# Reshaping a nanobody against a Chloroflexota VOC family protein

The target, a VOC family protein from Chloroflexota: MREDGMQVKGLTWLGLRTTQFEEMVKFFRDVMGMQPIRDDPEIAGFQLTNGTQLELYRPEEPFHAFFTTGPVVAFWVDDVDAARATMEAAGIEFIGPIQRAGKTRWNHFRAPDGTVFEILSRADEES

The starting nanobody, numbered sequentially along its chain: QVQLVESGGGLVQAEGSLRLSCLVSGDIGGNYFLGWYRQAPGKQREFVARIYGDGVTSYADSVRGRFTISKDNSKKTLYLQMGSLQPEDTAVYYCRLYTYDDYWGQGTQVTVSS

A model of the two together, with the target as the first chain:
């Protein structure tokens, strides 16, 4: 691990776009026994006991149309802005602008083989 | 952090109108939607309306044509204009921000009397 580079601290989220939304919701809820946490008609969410979330998207969901290479995994990093800059300097293609909600930042990218992944960071909650 | 505070609920007669507000504090950018959900006594929470960051809206069939969702980005406020209210619209109404971290308000009571 490089001392001056990005540190990847774990996997934190998995997203999957599917044309078989109802069947996949049933699978994760009934067969895998995951706890639902979303009730939106286009989006289903599940909470795992370790804090990781799994989300399913209908094709009509507007933000994830590029989820075309299978499940998308989010890597937890210290700082999405810095990580993106480092990764772009290394030739990695990012998809869209960095997303922000409160202290959370995330951004999707394509690995060298085209597979879609994500980086995500959360700032500490200090008042 | 992100916080949502609803207001504007109350008692209104059938066929009346009411406007709910939701003040959204905290940094928000990129792709997101804001929405209203409601829960009547003894029922599951149900979708009412949502508006995306780019302004696209979606409504539940039961409220289409009667309710209007909108946002004022400068005031960081989400609105739900409710018209032609019926007793079946009685519920606690919740504001939601959808993003990686799912955020909900505490809810505001709407009661429609006949």
């Amino acid at each position: 691990m490089r001392e001056d580079g990005m540190q990847v601290k774990g996997l934190t989220w998995l997203g999957l776009r599917t044309t078989q939304f109802e069947e996949m919701v049933k699978f994760f809820r009934d067969v895998m026994g995951m706890q639902p946490i979303r009730d939106d008609p286009e989006i289903a969410g599940f909470q795992l006991t370790n804090g990781t979330q799994l989300e399913l998207y209908r094709p009509e969901e507007p933000f994830h149309a590029f989820f075309t290479t299978g499940p998308v995994v989010a890597f937890w990093v210290d700082d999405v802005d810095a990580a993106r800059a480092t990764m772009e300097a290394a030739g990695i293609e990012f998809i869209g602008p960095i997303q922000r909600a409160g202290k959370t930042r995330w951004n999707h990218f394509r690995a060298p083989d085209g597979t879609v992944f994500e980086i995500l960071s959360r700032a500490d909650e200090e008042s | 952090q992100v916080q949502l505070v609803e207001s504007g609920g109350g008692l209104v007669q059938a066929e009346g109108s009411l406007r709910l507000s939701c003040l959204v504090s905290g940094d928000i950018g990129g792709n997101y939607f804001l929405g209203w959900y409601r829960q009547a006594p003894g029922k599951q929470r149900e979708f009412v309306a949502r508006i995306y960051g780019d302004g696209v809206t979606s409504y539940a069939d039961s409220v289409r044509g009667r309710f209007t969702i909108s946002k004022d980005n400068s005031k960081k406020t989400l609105y739900l204009q409710m018209g032609s209210l019926q007793p079946e619209d009685t519920a606690v109404y919740y504001c939601r921000l959808y993003t990686y971290d799912d955020y909900w308000g505490q809810g505001t009571q709407v009661t429609v009397s006949s």

All structures and binding effects described here came from computation, not from measurement.

## Round 1

With G29→V in CDR1, G53→S in CDR2 and Y100→H in CDR3, the complex was predicted to be far tighter than with the starting nanobody.

V29 kept glycine's backbone hydrogen bond to target R100 and added packing against that residue. S53 grazed target F63, and the neighbouring binder D54 now packed on it. H100 lost tyrosine's contact with target T104 but still lay against target W13, W106 and L120 and hydrogen-bonded to E118. Histidine offers a flat ring and a polar group in less space, which may suit this site, though the three replacements shared the credit. This variant became the working design.

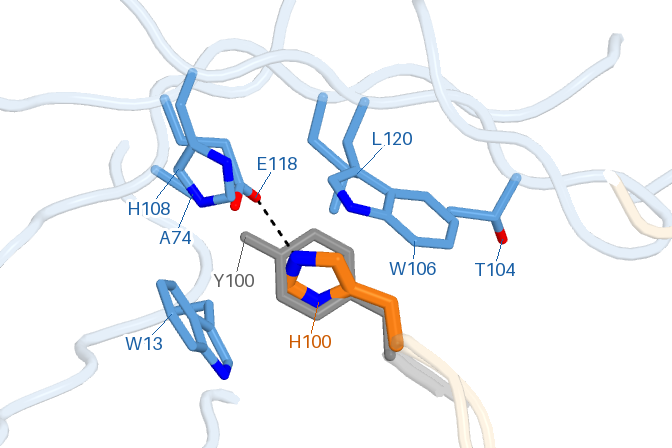
Y100→H among target W13, W106, E118 and L120, with the old side chain gray, the new one orange and target residues blue. In every panel, a dashed line is a polar contact in that particular model; the discussion ignores those that don't recur across predictions.

## Round 2

In the variant with Y32→M, D101→W and Y103→W, predicted recognition of the target was far poorer than in the working design.

No reliable complex emerged. Binder Y32 and Y103 had only brushed the target, but D101 had formed a hydrogen bond to target T104 and a salt bridge to R122. Tryptophan cannot supply that negative charge, a plausible cause of the drop.

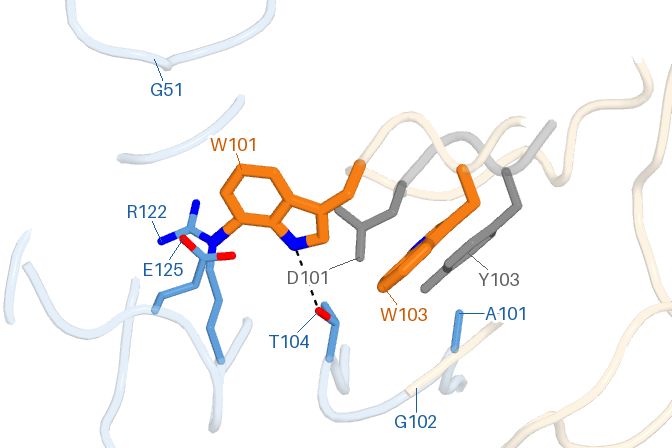
D101→W and Y103→W near target A101, G102, T104 and R122.

## Round 3

What F33→M, S53→A and H100→Y did, basically, was reduce predicted binding.

M33 packed on target I43 as phenylalanine had, and A53 settled against target F63. Y100 regained its contact with target T104. These contacts did not explain the decline, and they showed that touching more of the target need not help.

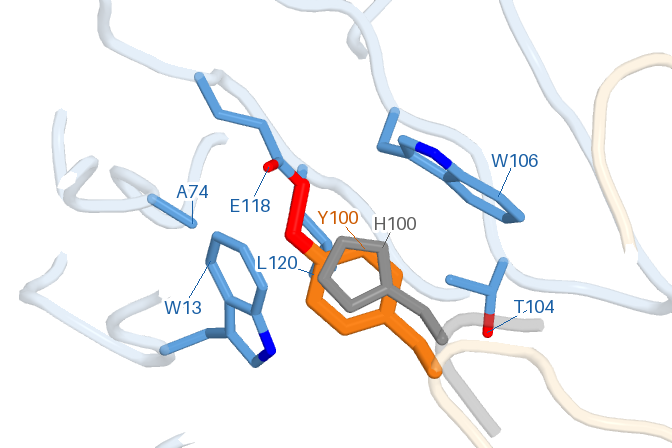
H100→Y beside target W13, T104, W106, E118 and L120.

## Round 4

All told, the variant with V29→A, G30→F and Y52→W was predicted to bind more weakly than the working design.

A29 preserved valine's contacts, and F30 added packing on target Q99 and W106. W52 still covered target E61, P62 and F63 but lost the hydrogen bond that tyrosine had made to E42. Binder N31 also lost its hold on target F63 and Q99, suggesting that CDR1 had shifted to accommodate the new ring at position 30.

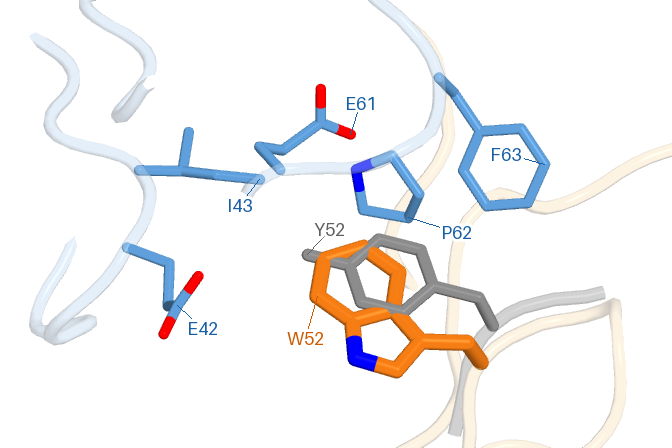
Y52→W beside target E42, E61, P62 and F63.

## Round 5

With G30→A, Y32→Q and R50→Q, modelled recognition of the target was poorer.

A30 packed on target Q99 and W106, while Q32, like tyrosine, only skimmed F63. In CDR2, R50 had formed salt bridges with target D40 and E42. Neutral Q50 managed a hydrogen bond to E42 and packing on P41, perhaps too little in exchange.

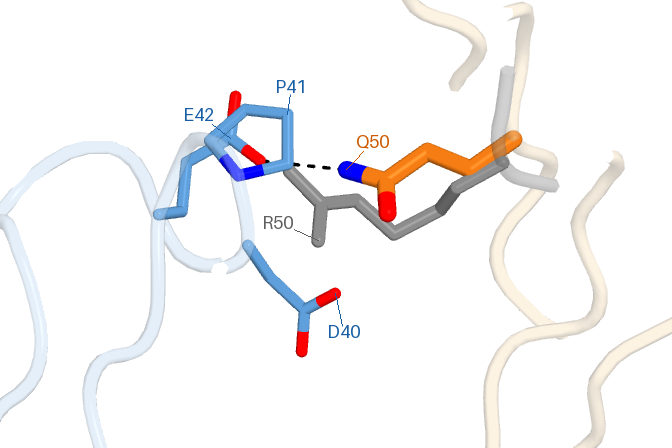
R50→Q next to target D40, P41 and E42.

## Round 6

The complex with a nanobody bearing I28→N and R50→Y was predicted to be far looser than with the working design.

The variant could not be placed on the target with confidence. Binder I28 had been only marginally involved, so suspicion fell on position 50, where a rigid ring may have fitted poorly against the target's D40–E42 loop.

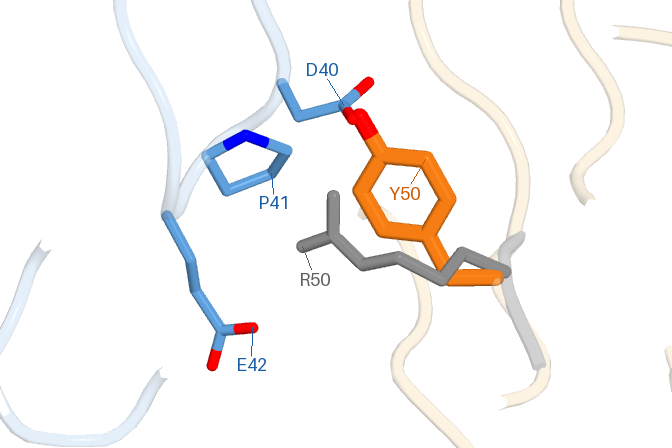
R50→Y near target D40, P41 and E42, with the variant overlaid on the earlier design's pose.

## Round 7

In the variant with G30→S and V56→T, predicted recognition improved over the working design.

Glycine had hardly reached target Q99, whereas S30 hydrogen-bonded to it with little added bulk. Binder position 56 made no lasting contact before or after, which made serine the likelier contributor. Nearby, binder I28 and Y32 gained packing, while N31 lost its contacts with target F63 and Q99. Both replacements joined the working design.

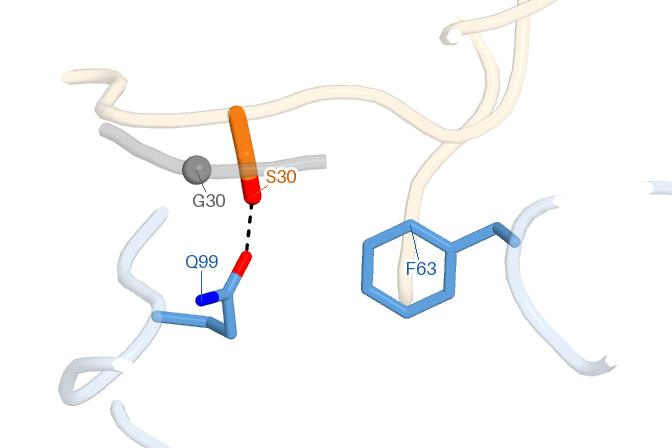
G30→S beside target F63 and Q99.

## Round 8

The combined effect of D27→L, R50→I and Y98→K was to boost predicted binding.

L27 traded a salt bridge with target R100 for packing against it and kept the backbone hydrogen bond to G102. Arginine's long stem can serve as a partner for a nonpolar side chain. I50 likewise gave up a salt bridge, to target D40, and packed on P41.

K98 went the other way, exchanging tyrosine's packing on target R38 and I43 and hydrogen bond to E55 for a salt bridge with E55. Binder S30 switched from hydrogen bonding to packing on target Q99 and W106, and N31 returned to F63. No replacement could be credited alone, and all three entered the working design.

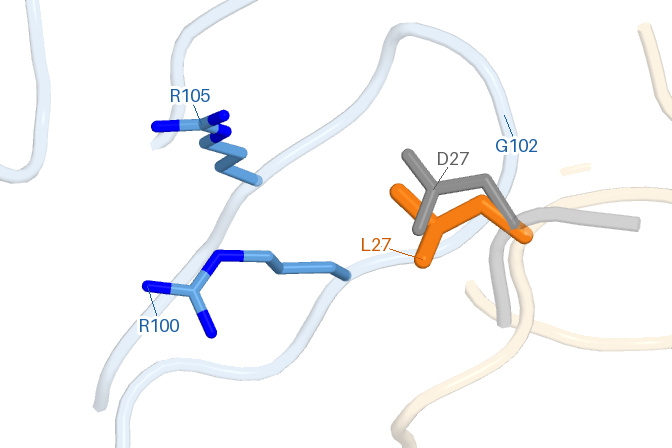
D27→L near target R100, G102 and R105.

## Round 9

Overall, the variant with L27→F, N31→D and F33→Y was expected to bind more weakly.

F27 and D31 reproduced their predecessors' contacts. Y33 added a hydrogen bond to target D40, but binder I50 lost its packing on neighbouring P41. The new hydroxyl may have disturbed the fit to this loop, or the charge at binder position 31 may have been costly beside target F63.

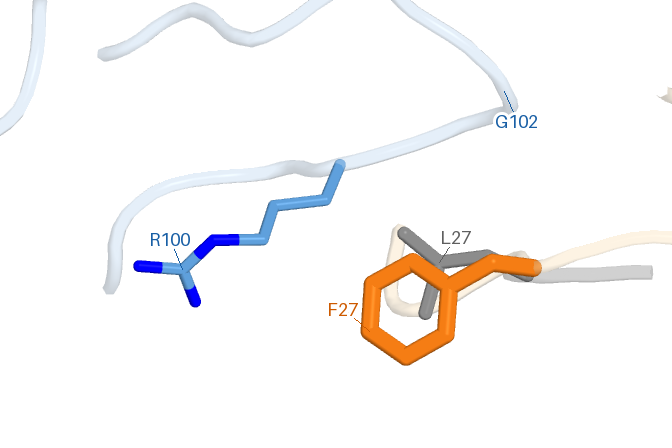
L27→F beside target R100 and G102.

## Round 10

With S58→L and D102→R, computed recognition of the target was far poorer.

No dependable binding arrangement was found. Leucine could not make the hydrogen bond from binder S58 to target E42. Binder D102 had no stable contact here, but it had paired with target R38 in the starting design, so reversing its charge may have introduced repulsion.

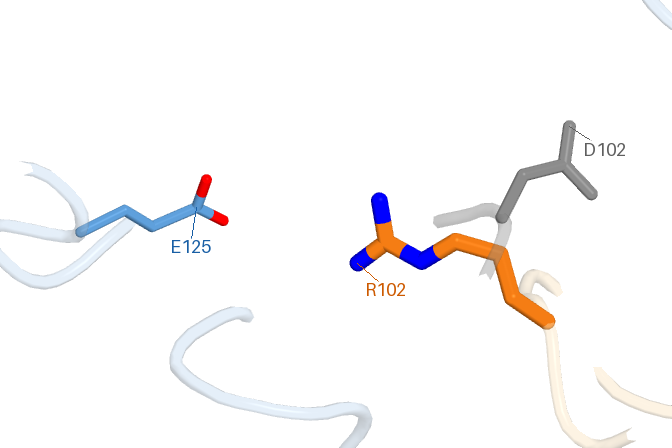
D102→R with target E125.

## Round 11

With H100→Q and Y103→L in CDR3, the modelled complex was far looser than with the working design.

Its geometry was too uncertain to read new contacts. Binder Y103 had only grazed target A101 and G102, whereas H100 had packed on W13, W106 and L120. Glutamine can hydrogen-bond but lacks a ring, which those tryptophans may favor.

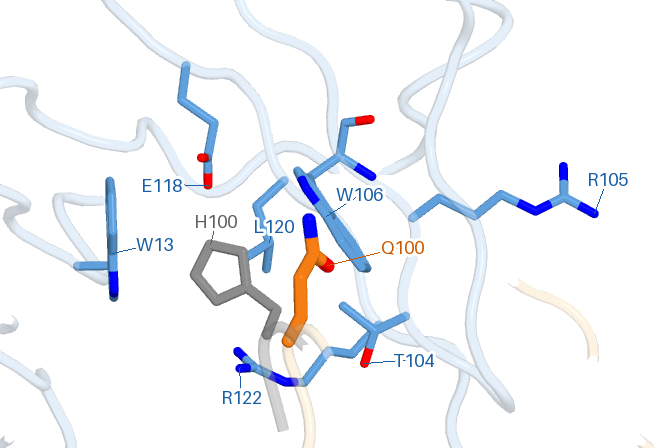
H100→Q among target W13, W106, E118 and L120, with the variant overlaid on the earlier design's pose.

## Round 12

In the variant with Y32→W, F33→Y and T99→F, predicted recognition fell far below that of the working design.

The model gave no trustworthy complex. All three side chains grew, including binder T99, which had packed on the small target A101. Crowding was a reasonable guess, but its source could not be established.

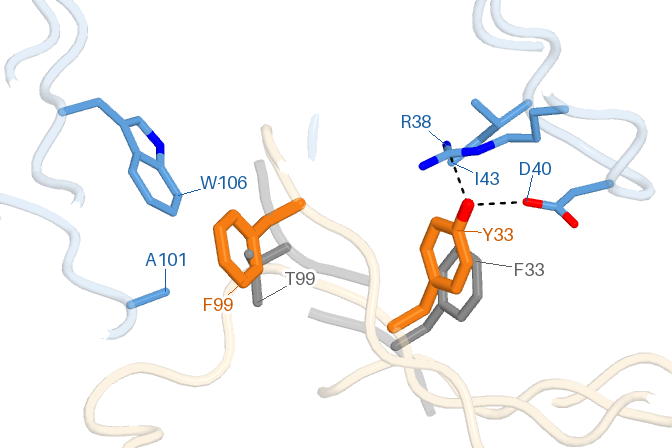
F33→Y and T99→F near target R38, D40, I43, A101 and W106.

## Round 13

What N31→Y, S58→L and H100→Y did together was sharply reduce predicted binding.

Binder N31 had packed on target F63 and made a backbone hydrogen bond with Q99, while Y31 held no consistent contact. L58 packed on target P41 and E42 but lost serine's hydrogen bond. Y100 again reached target T104, and binder V29 and S30 gained contacts with target R100, evidently without making up the loss.

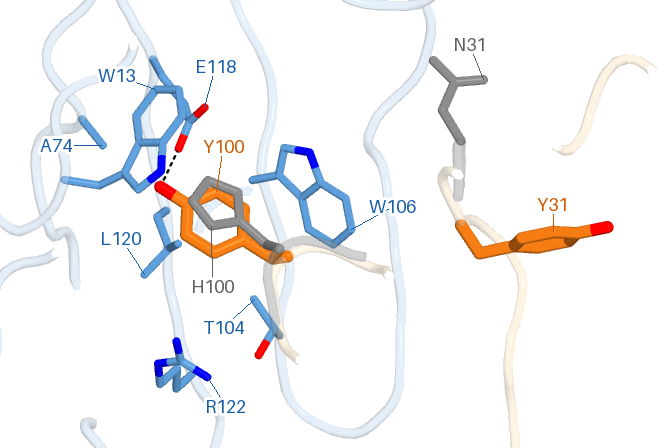
H100→Y and N31→Y, with target W13, T104, W106, E118 and L120.

## Round 14

All told, the variant with V29→G, S30→Y and F33→Y was predicted to bind far more weakly.

G29 lost the backbone hydrogen bond to target R100, and binder L27 lost its own to G102. Y30 left target W106 for P97 and Q99, and Y33 again bonded to D40. Glycine had made the R100 bond in the starting design, so the loop's altered setting, perhaps forced by bulky Y30, probably mattered too.

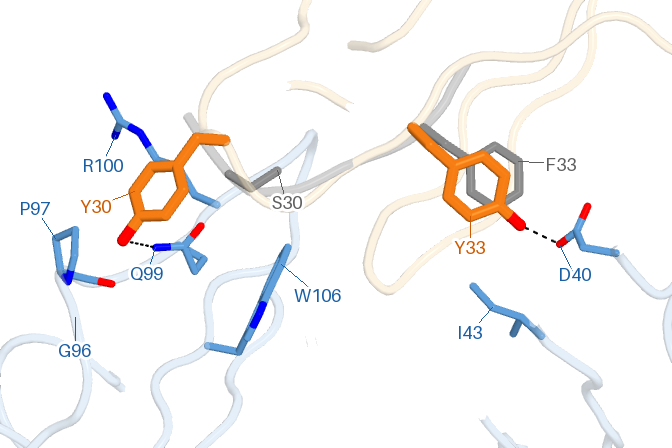
S30→Y and F33→Y near target D40, I43, P97, Q99 and W106.

## Round 15

With N31→F, I50→Y and T99→W, predicted recognition was far poorer.

No convincing placement remained. Large rings had replaced compact side chains that sat against target F63, P41 and A101, respectively. The result echoed rounds 6 and 12, hinting at limited room at binder positions 50 and 99.

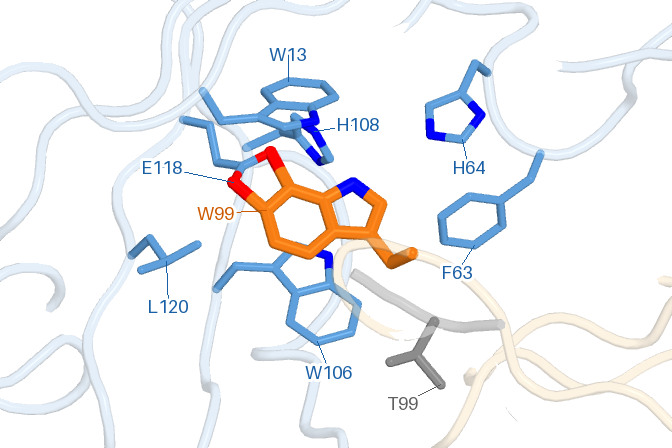
T99→W near target W13, F63, H64, W106 and H108.

## Round 16

The complex with a nanobody bearing V29→G and N31→Y was predicted to be looser than with the working design.

G29 again lost its backbone hydrogen bond to target R100. Y31 only brushed target F63 and lacked the bond to Q99. Between them, binder S30 gained a backbone hydrogen bond with Q99 but lost its packing there and on W106. CDR1 appeared to sit less snugly.

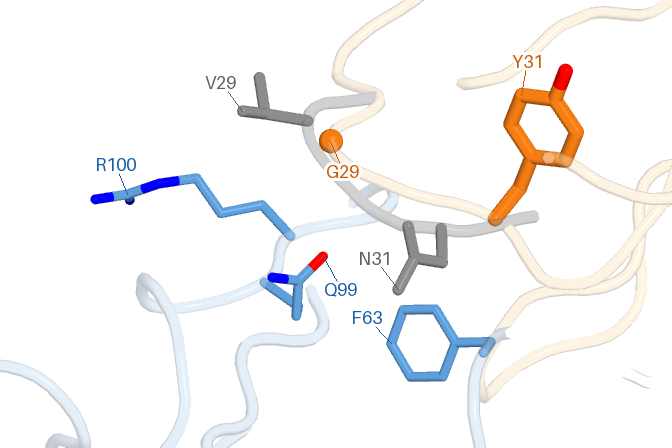
N31→Y and V29→G beside target F63, Q99 and R100.

## Round 17

In the variant with N31→S, I50→F and D101→E, modelled recognition was far poorer than in the working design.

The binding mode was unresolved. Serine offered less surface for target F63, and binder position 50 again carried a ring. Glutamate kept its charge, but its extra length may have misaligned it with target T104 and R122. These effects could not be separated.

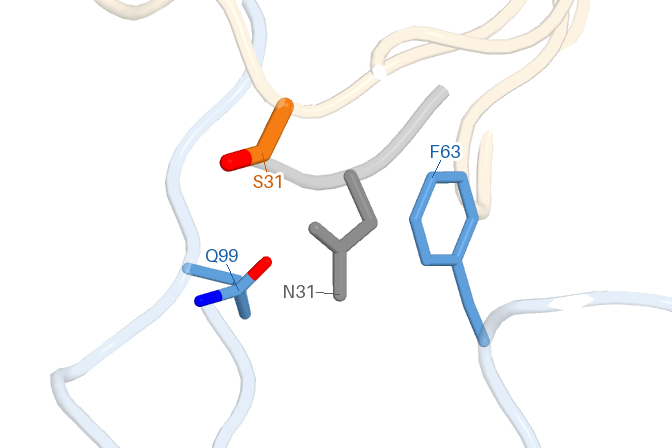
N31→S near target F63 and Q99, with the variant overlaid on the earlier design's pose.

## The best design and what the target favors

The best design came from round 8 and carried D27→L, G29→V, G30→S, R50→I, G53→S, V56→T, Y98→K and Y100→H. It had a confidently modelled interface and was predicted to bind far better than the starting nanobody.

Its sequence: QVQLVESGGGLVQAEGSLRLSCLVSGLIVSNYFLGWYRQAPGKQREFVAIIYSDGTTSYADSVRGRFTISKDNSKKTLYLQMGSLQPEDTAVYYCRLKTHDDYWGQGTQVTVSS

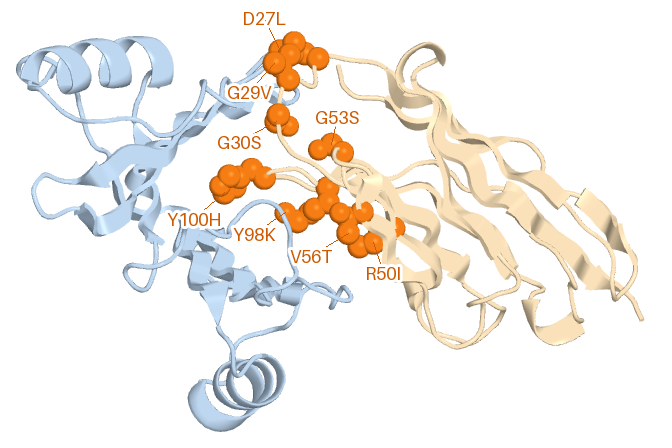
The final complex, with the target pale blue, the binder pale orange and side chains that differ from the start shown as orange spheres.

Because replacements always came in groups, the preferences at individual positions remained inferences. In CDR3, the predictions favored a compact polar ring, H100, against target W13, W106, L120 and E118. They also favored complementary charges, with binder K98 facing target E55, R96 facing D40 and D101 facing R122.

In CDR1, they favored the aliphatic L27 and V29, whose backbones bonded to target G102 and R100, followed by a small S30 against target Q99 and W106. Binder N31 on target F63 and F33 on target I43 were best left alone, since every variant that replaced either fared worse.

Around the target's D40–E42 loop, the predictions favored nonpolar binder I50 and F47 on P41, with hydroxyls from Y37, Y52 and S58 bonding to the flanking acids. Binder Y52 also covered target E61–F63.

They argued against aromatic rings at binder positions 30, 31, 50 and 99, against removing the hydroxyls at 52 and 58, and against changing D101 or reversing the charge of D102. Modestly sized side chains that preserved the existing hydrogen bonds were generally favored over added bulk.